Designing a minibinder for pre-mRNA-splicing factor 38

A phenylalanine on a loop, with a tyrosine and a lysine on strands close by, marks this site on microsporidian pre-mRNA-splicing factor 38. The sequence used may be just one domain of the protein, and the binder is a helical miniprotein of 89 residues. All structures and binding effects here are computed, and none is measured.

Target: MQYKRIGKIAREKIIESQEFRAMRSLTYSDLVNEICKLNSIGGMIRNTPHRFICLVHKLDSISLIDDVVAEALEDMKPRHIGPSLTANDFKGNVYLLTAFLLYLRLSVNFHQYRDLIKCFEADFRKITVVNEQNTRFSMYIDVFVDDLLNKPRVLGICLNI

Starting binder: MIRSADFSPEEREFMLKVDDAADLVLEGLSVEEAVAIVDPSLAELKEKYVKILVELHNKHKSGELSNDEFYELYKKKMQDLIAELRARQ

Predicted starting complex, target first:
Amino acid sequence: MQYKRIGKIAREKIIESQEFRAMRSLTYSDLVNEICKLNSIGGMIRNTPHRFICLVHKLDSISLIDDVVAEALEDMKPRHIGPSLTANDFKGNVYLLTAFLLYLRLSVNFHQYRDLIKCFEADFRKITVVNEQNTRFSMYIDVFVDDLLNKPRVLGICLNI
Amino acid sequence: MIRSADFSPEEREFMLKVDDAADLVLEGLSVEEAVAIVDPSLAELKEKYVKILVELHNKHKSGELSNDEFYELYKKKMQDLIAELRARQ
């Protein structure tokens, strides 16, 4: 049986980090709230994990929530999102969207959710990304989705296992 | 269906710069200040489309445009921007 998860080297650095250890007591609802407070996404920044990847990894540790996450993503499709989300609130909610997309990409059930993830392949909502060199830049959601579906490495992190 | 992946990396960067500048105007900066902060190259073209995007956002916020109308117009204006950029090359 083969898991699709964060590569071992990155996973070990996340687990050892002060950022992740502070998440010990967070529930699903707590994690959603913390993700919604983000203003950027990232993976490993010079061997230090970004808060985003720590939150996603903590979310991945919760049993039996794939269906909850998938149902939330159904409600986040562009045509279901209200005017405020397209305008100013898009930026406030897009980090929850990216976290849930990455969560399903890391799931053992990823193949069941490929079509759901593809629903976002033409999504022009903008996110801020921090790269491995700690440089911030903007990206459209559909580029992130394309990376998740077609690349073995996203946010500087190997996604093969 | 139009995707941002259908544009070159350089074209996407130009689109993102216009989008970033529009966000700054919505936060209170002038169009000229916003473009200068983001990237003053081809400022006249960027300023034109920043004004267009800000107007779309205002119509959307007021309820004049639905979600679908805003999203389709936004994509159309980005296509128009890139068509003008290409015509200058």

Each trial mutates the template, meaning the best binder so far, and is judged against it.

1. What happens when the binder's Met1, resting on the target's Ala122, and Met15, packed against its Phe124 and Tyr140, both become Val? Prediction: computed binding goes down sharply. Val1 has no steady contact, and Val15 keeps only Tyr140. Valine may be too short to span the two rings, though either mutation could be responsible.

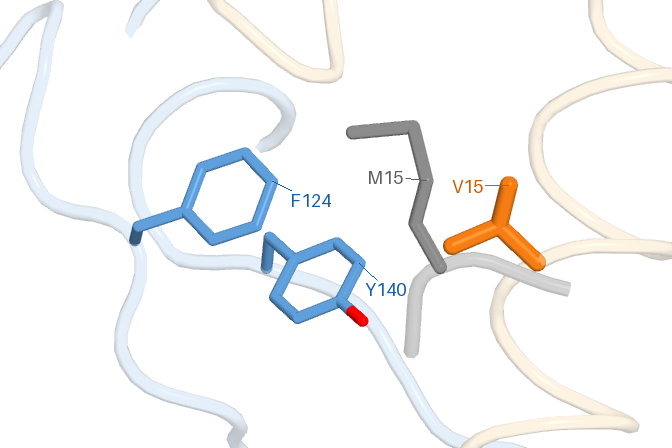
Met15 to Val beside the target's Phe124 and Tyr140, with the old side chain gray, the new one orange and target residues blue. Here and below, any dashes link polar atoms that lie close in one sampled model; the text follows the consensus of the predictions, so the two can differ.

2. The binder's Asp19 forms a salt bridge with the target's Lys126, and its His60 touches the target's Pro83. How do Asp19 to Asn and His60 to Arg fare? Prediction: the pair is expected to hurt badly. Asn19 still touches Lys126 and hydrogen-bonds to Tyr140, but a neutral amide cannot make the salt bridge. Arg60 finds no lasting partner, so both losses may count.

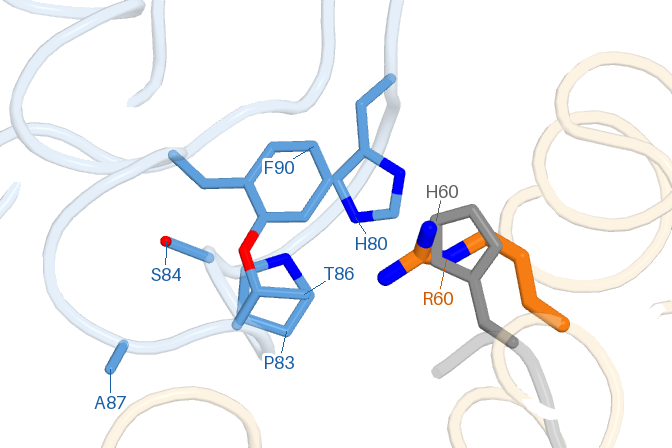
His60 to Arg near the target's His80, Pro83 and Phe90.

3. The binder's Leu16 lies against the target's Lys126, Ser138, Met139 and Tyr140, while Asp20 pairs with that lysine and hydrogen-bonds to that serine. What follows from Leu16 to Phe with Asp20 to Ser? Prediction: computed binding goes down. Phe16 reaches no new partners, and Ser20 loses both polar links. Extra bulk or lost charge could explain it.

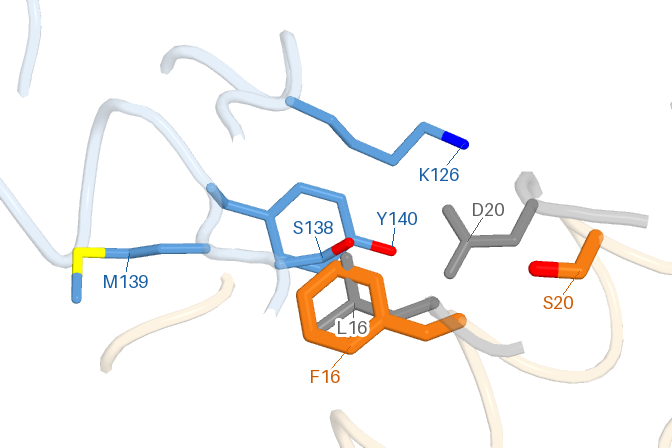
Leu16 to Phe and Asp20 to Ser, facing the target's Lys126, Ser138, Met139 and Tyr140.

4. In the binder's opening loop, Arg3 leans on the target's Glu121 and Ala122. What does Arg3 to Tyr do? Prediction: this single mutation is predicted to be very damaging. Tyr3 keeps only Ala122, and despite new contacts elsewhere, the binder's Met1 and Ser4 lose their packing. A flexible, positive side chain near the glutamate probably helps seat the loop.

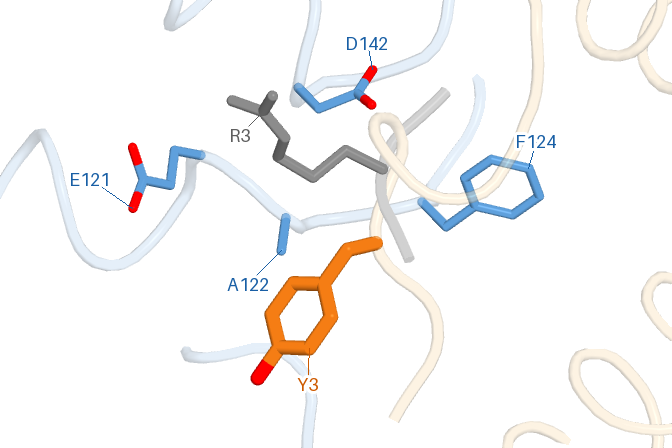
Arg3 to Tyr with the target's Glu121, Ala122, Phe124 and Asp142.

5. The binder's Tyr71 touches the target's Pro78 and hydrogen-bonds to the backbone of Ala122 and Phe124. What if Tyr71 to Phe accompanies Asp20 to Ser, at the position bonded to the target's Lys126 and Ser138? Prediction: computed binding goes up, and both mutations enter the template. Phe71 packs against the target's Pro78 and Arg125, and Ser20 now hydrogen-bonds to Lys126. The ring may settle better without its hydroxyl, but neither mutation is tested alone.

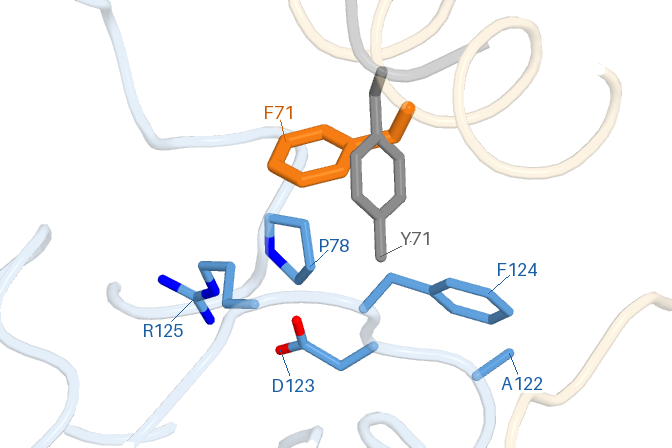
Tyr71 to Phe among the target's Pro78, Ala122, Phe124 and Arg125.

6. The binder's Arg3 now forms a salt bridge with the target's Glu121, and Ser4 sits against the target's Phe124 and Tyr140, hydrogen-bonding to Asp142 through both backbone and side chain. How does His at both positions fare? Prediction: it is expected to hurt severely. No reliable bound arrangement emerges. Histidine is mostly uncharged and much larger than serine, so it may suit neither role.

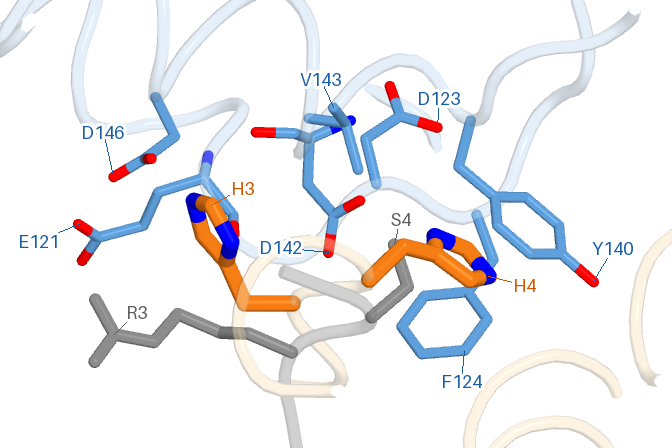
Arg3 to His and Ser4 to His, overlaid on the template's pose near the target's Glu121, Phe124, Tyr140 and Asp142.

7. On the binder's first helix, Arg12 touches the target's Val143. What is the effect of Arg12 to Asp? Prediction: computed binding goes down steeply, and the binder's placement becomes uncertain. Aspartate lacks arginine's long carbon stem, and its charge may be repelled by the target's neighboring Asp142.

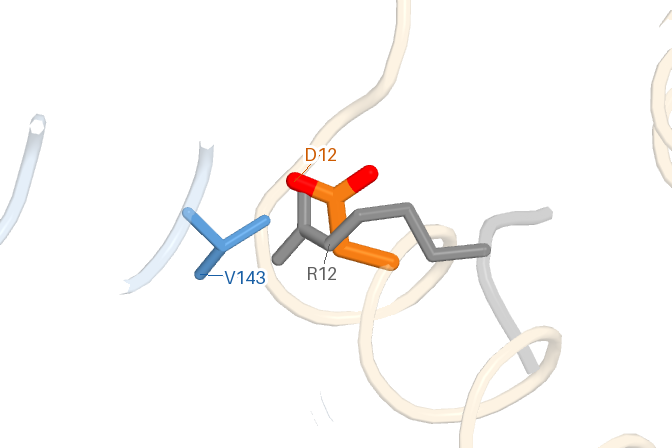
Arg12 to Asp beside the target's Val143.

8. The binder's His60 touches the target's Pro83, while its Phe70 has no steady target contact. What comes of His60 to Ala with Phe70 to Tyr? Prediction: the pair is predicted to be advantageous and is carried forward. Ala60, Tyr70 and the binder's His57 all meet Pro83. A smaller residue at 60 may let the helices approach this loop, although the credit cannot be divided.

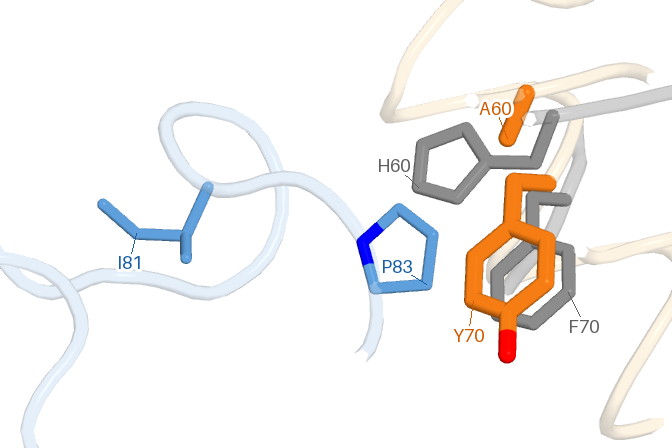
His60 to Ala and Phe70 to Tyr near the target's Ile81 and Pro83.

9. The binder's Leu16 covers the target's Lys126 and Ser138 through Tyr140, and Ser20 hydrogen-bonds to the lysine. How do Leu16 to Phe and Ser20 to Glu compare? Prediction: together they are predicted to be very harmful. Phe16 keeps the same partners, Glu20 holds none, and the binder's Asp23 loses its salt bridge to Lys126. Both trials with Phe16 fare poorly, suggesting that the ring crowds this patch.

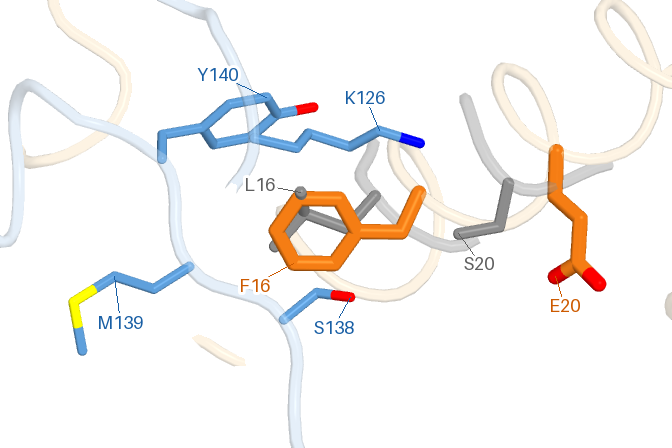
Leu16 to Phe and Ser20 to Glu, with the target's Lys126, Ser138, Met139 and Tyr140.

10. The binder's Asn67 touches the target's Arg79 and Ile81 and hydrogen-bonds to the His80 backbone. Its Tyr74 packs with the target's Phe124 and Tyr140, hydrogen-bonding to the latter. What about Asn67 to Val with Tyr74 to Asp? Prediction: the pair is predicted to be tolerated, with little change, and the template stays. Asp74 only grazes Phe124, but the binder's Val67, His57 and Ala60 now meet the target's Phe90, which may offset the losses.

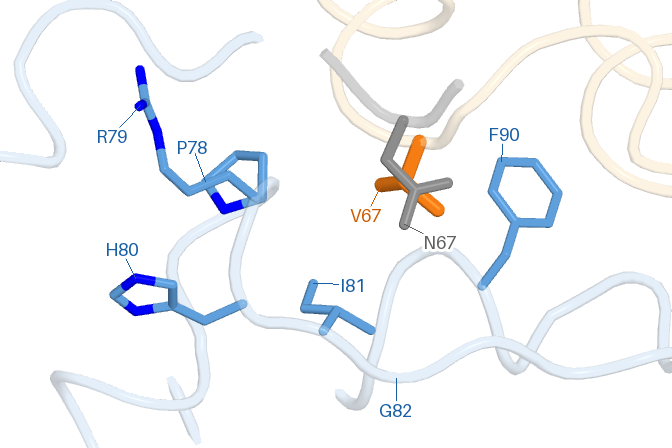
Asn67 to Val beside the target's Arg79, His80, Ile81 and Phe90.

11. The binder's Ser4 hydrogen-bonds to the target's Asp142, and Asn67 to the target's His80 backbone. What do Ser4 to Tyr and Asn67 to Asp bring? Prediction: computed binding goes down a long way, with no dependable pose. Tyrosine may not fit the serine's space, and an aspartate side chain cannot donate a hydrogen bond as asparagine can.

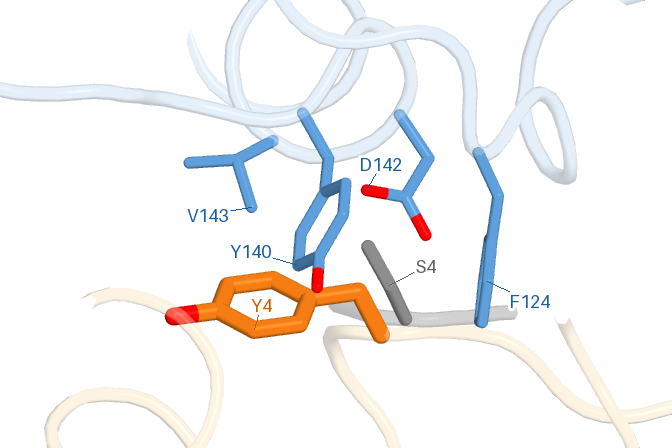
Ser4 to Tyr with the target's Phe124, Tyr140, Asp142 and Val143.

12. The binder's Arg3 pairs with the target's Glu121, and Phe71 rests on the target's Pro78 and Arg125. What results from Arg3 to Leu with Phe71 to Tyr? Prediction: the combination is predicted to be highly damaging, leaving the pose unresolved. The starting binder docks with Tyr71, so suspicion falls more on losing the arginine.

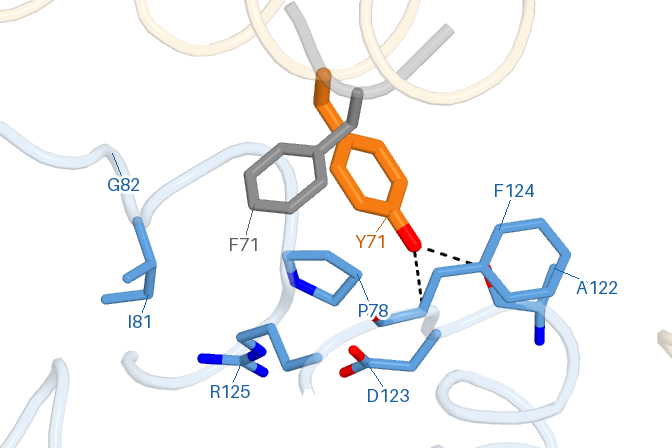
Phe71 to Tyr near the target's Pro78, Ala122, Phe124 and Arg125.

13. How do Arg3 to Ile and Ser4 to Leu fare, at the binder positions bonded to the target's Glu121 and Asp142? Prediction: they are expected to hurt greatly. The modelled complex is too uncertain to read, but hydrocarbon side chains offer these two acids neither charge nor hydrogen bonds.

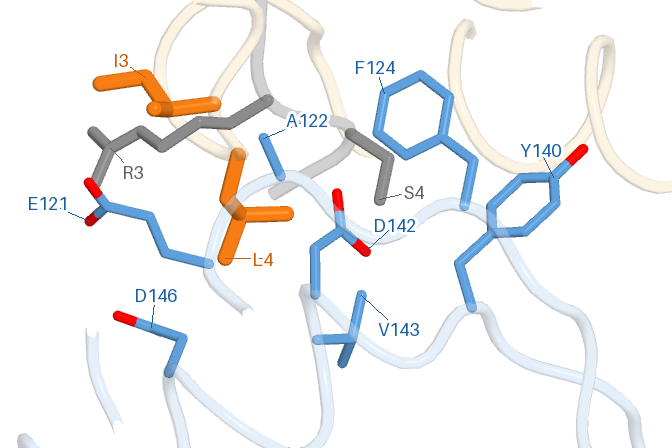
Arg3 to Ile and Ser4 to Leu, with the target's Glu121, Phe124, Tyr140 and Asp142.

14. The binder's Met1 touches the target's Glu121 and Ala122. What does Met1 to Glu do? Prediction: it is predicted to be helpful, and Glu1 joins the template. Glu1 touches only Ala122, while the binder's Ile2 gains the target's Phe124, and its His57 and Ala60 move from the target's Pro83 to Phe90. The loop may sit better, but the contacts give no clear explanation.

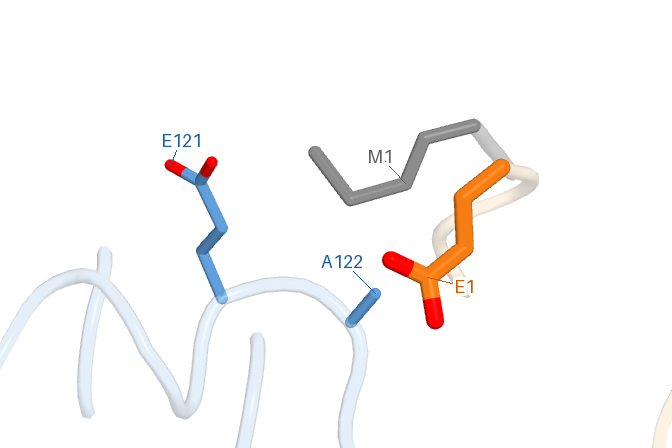
Met1 to Glu beside the target's Glu121 and Ala122.

15. The binder's Arg3 lies on the target's Glu121 and Ala122, and its Phe7 just brushes the target's Phe124. What if both become Tyr? Prediction: computed binding goes down heavily, and no trustworthy pose remains. Tyr3 alone is already predicted to be damaging in trial 4, so it is the likelier cause.

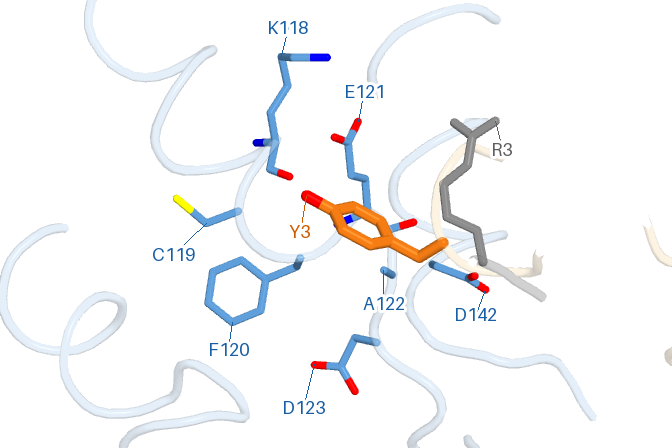
Arg3 to Tyr, overlaid on the template's pose near the target's Glu121, Ala122 and Asp142.

16. The binder's Met15 contacts the target's Phe124 and Tyr140. Its Tyr70 now packs with the target's Phe90 and Lys91, hydrogen-bonding to the lysine. How do Met15 to Tyr and Tyr70 to Phe turn out? Prediction: the pair is predicted to be very harmful, and the docking is unclear. A rigid ring may fit poorly at 15, and Phe70 lacks the hydroxyl for that hydrogen bond.

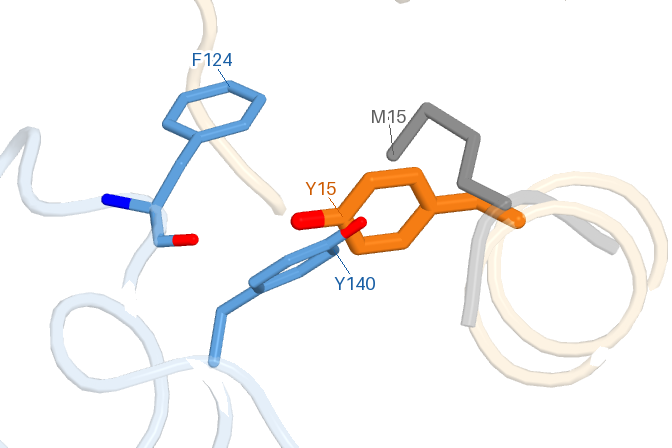
Met15 to Tyr, overlaid on the template's pose beside the target's Phe124 and Tyr140.

The best design comes from trial 14 and carries Met1 to Glu, Asp20 to Ser, His60 to Ala, Phe70 to Tyr and Tyr71 to Phe. Its computed binding is far above that of the start, and its interface is modelled with confidence.

Final binder: EIRSADFSPEEREFMLKVDSAADLVLEGLSVEEAVAIVDPSLAELKEKYVKILVELHNKAKSGELSNDEYFELYKKKMQDLIAELRARQ

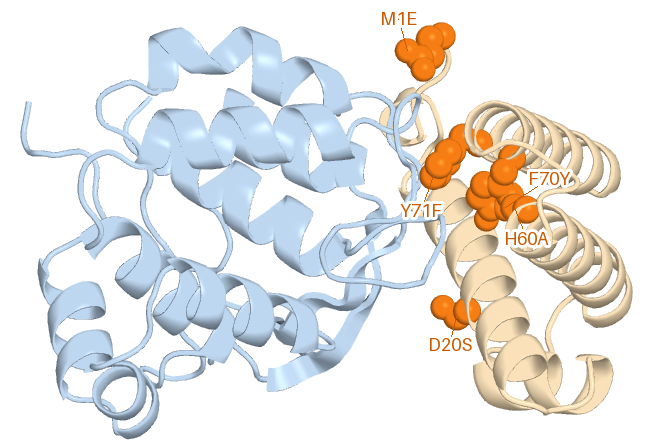
The final complex, with the target pale blue, the binder pale orange and side chains that differ from the start as orange spheres.

What does this target want from a binder? Along its Glu121, Asp142 and Val143, the predictions favor long, positive Arg3 and Arg12 and a small, polar Ser4, with Glu1 starting the chain. Against its Phe124, Tyr140 and Lys126, they favor the nonaromatic Met15 and Leu16, with acidic Asp19 and Asp23 and a small Ser20 addressing the lysine. Toward its Pro78, Phe90 and Lys91, they favor a small Ala60 and the rings of Tyr70 and Phe71. Binder positions 67 and 74 look more adaptable.

The predictions argue against replacing the binder's Arg3 or putting an acid at 12. Less directly, since these mutations come in pairs, they disfavor enlarging Ser4, shortening Met15, neutralizing Asp19 and placing rings at 15 or 16.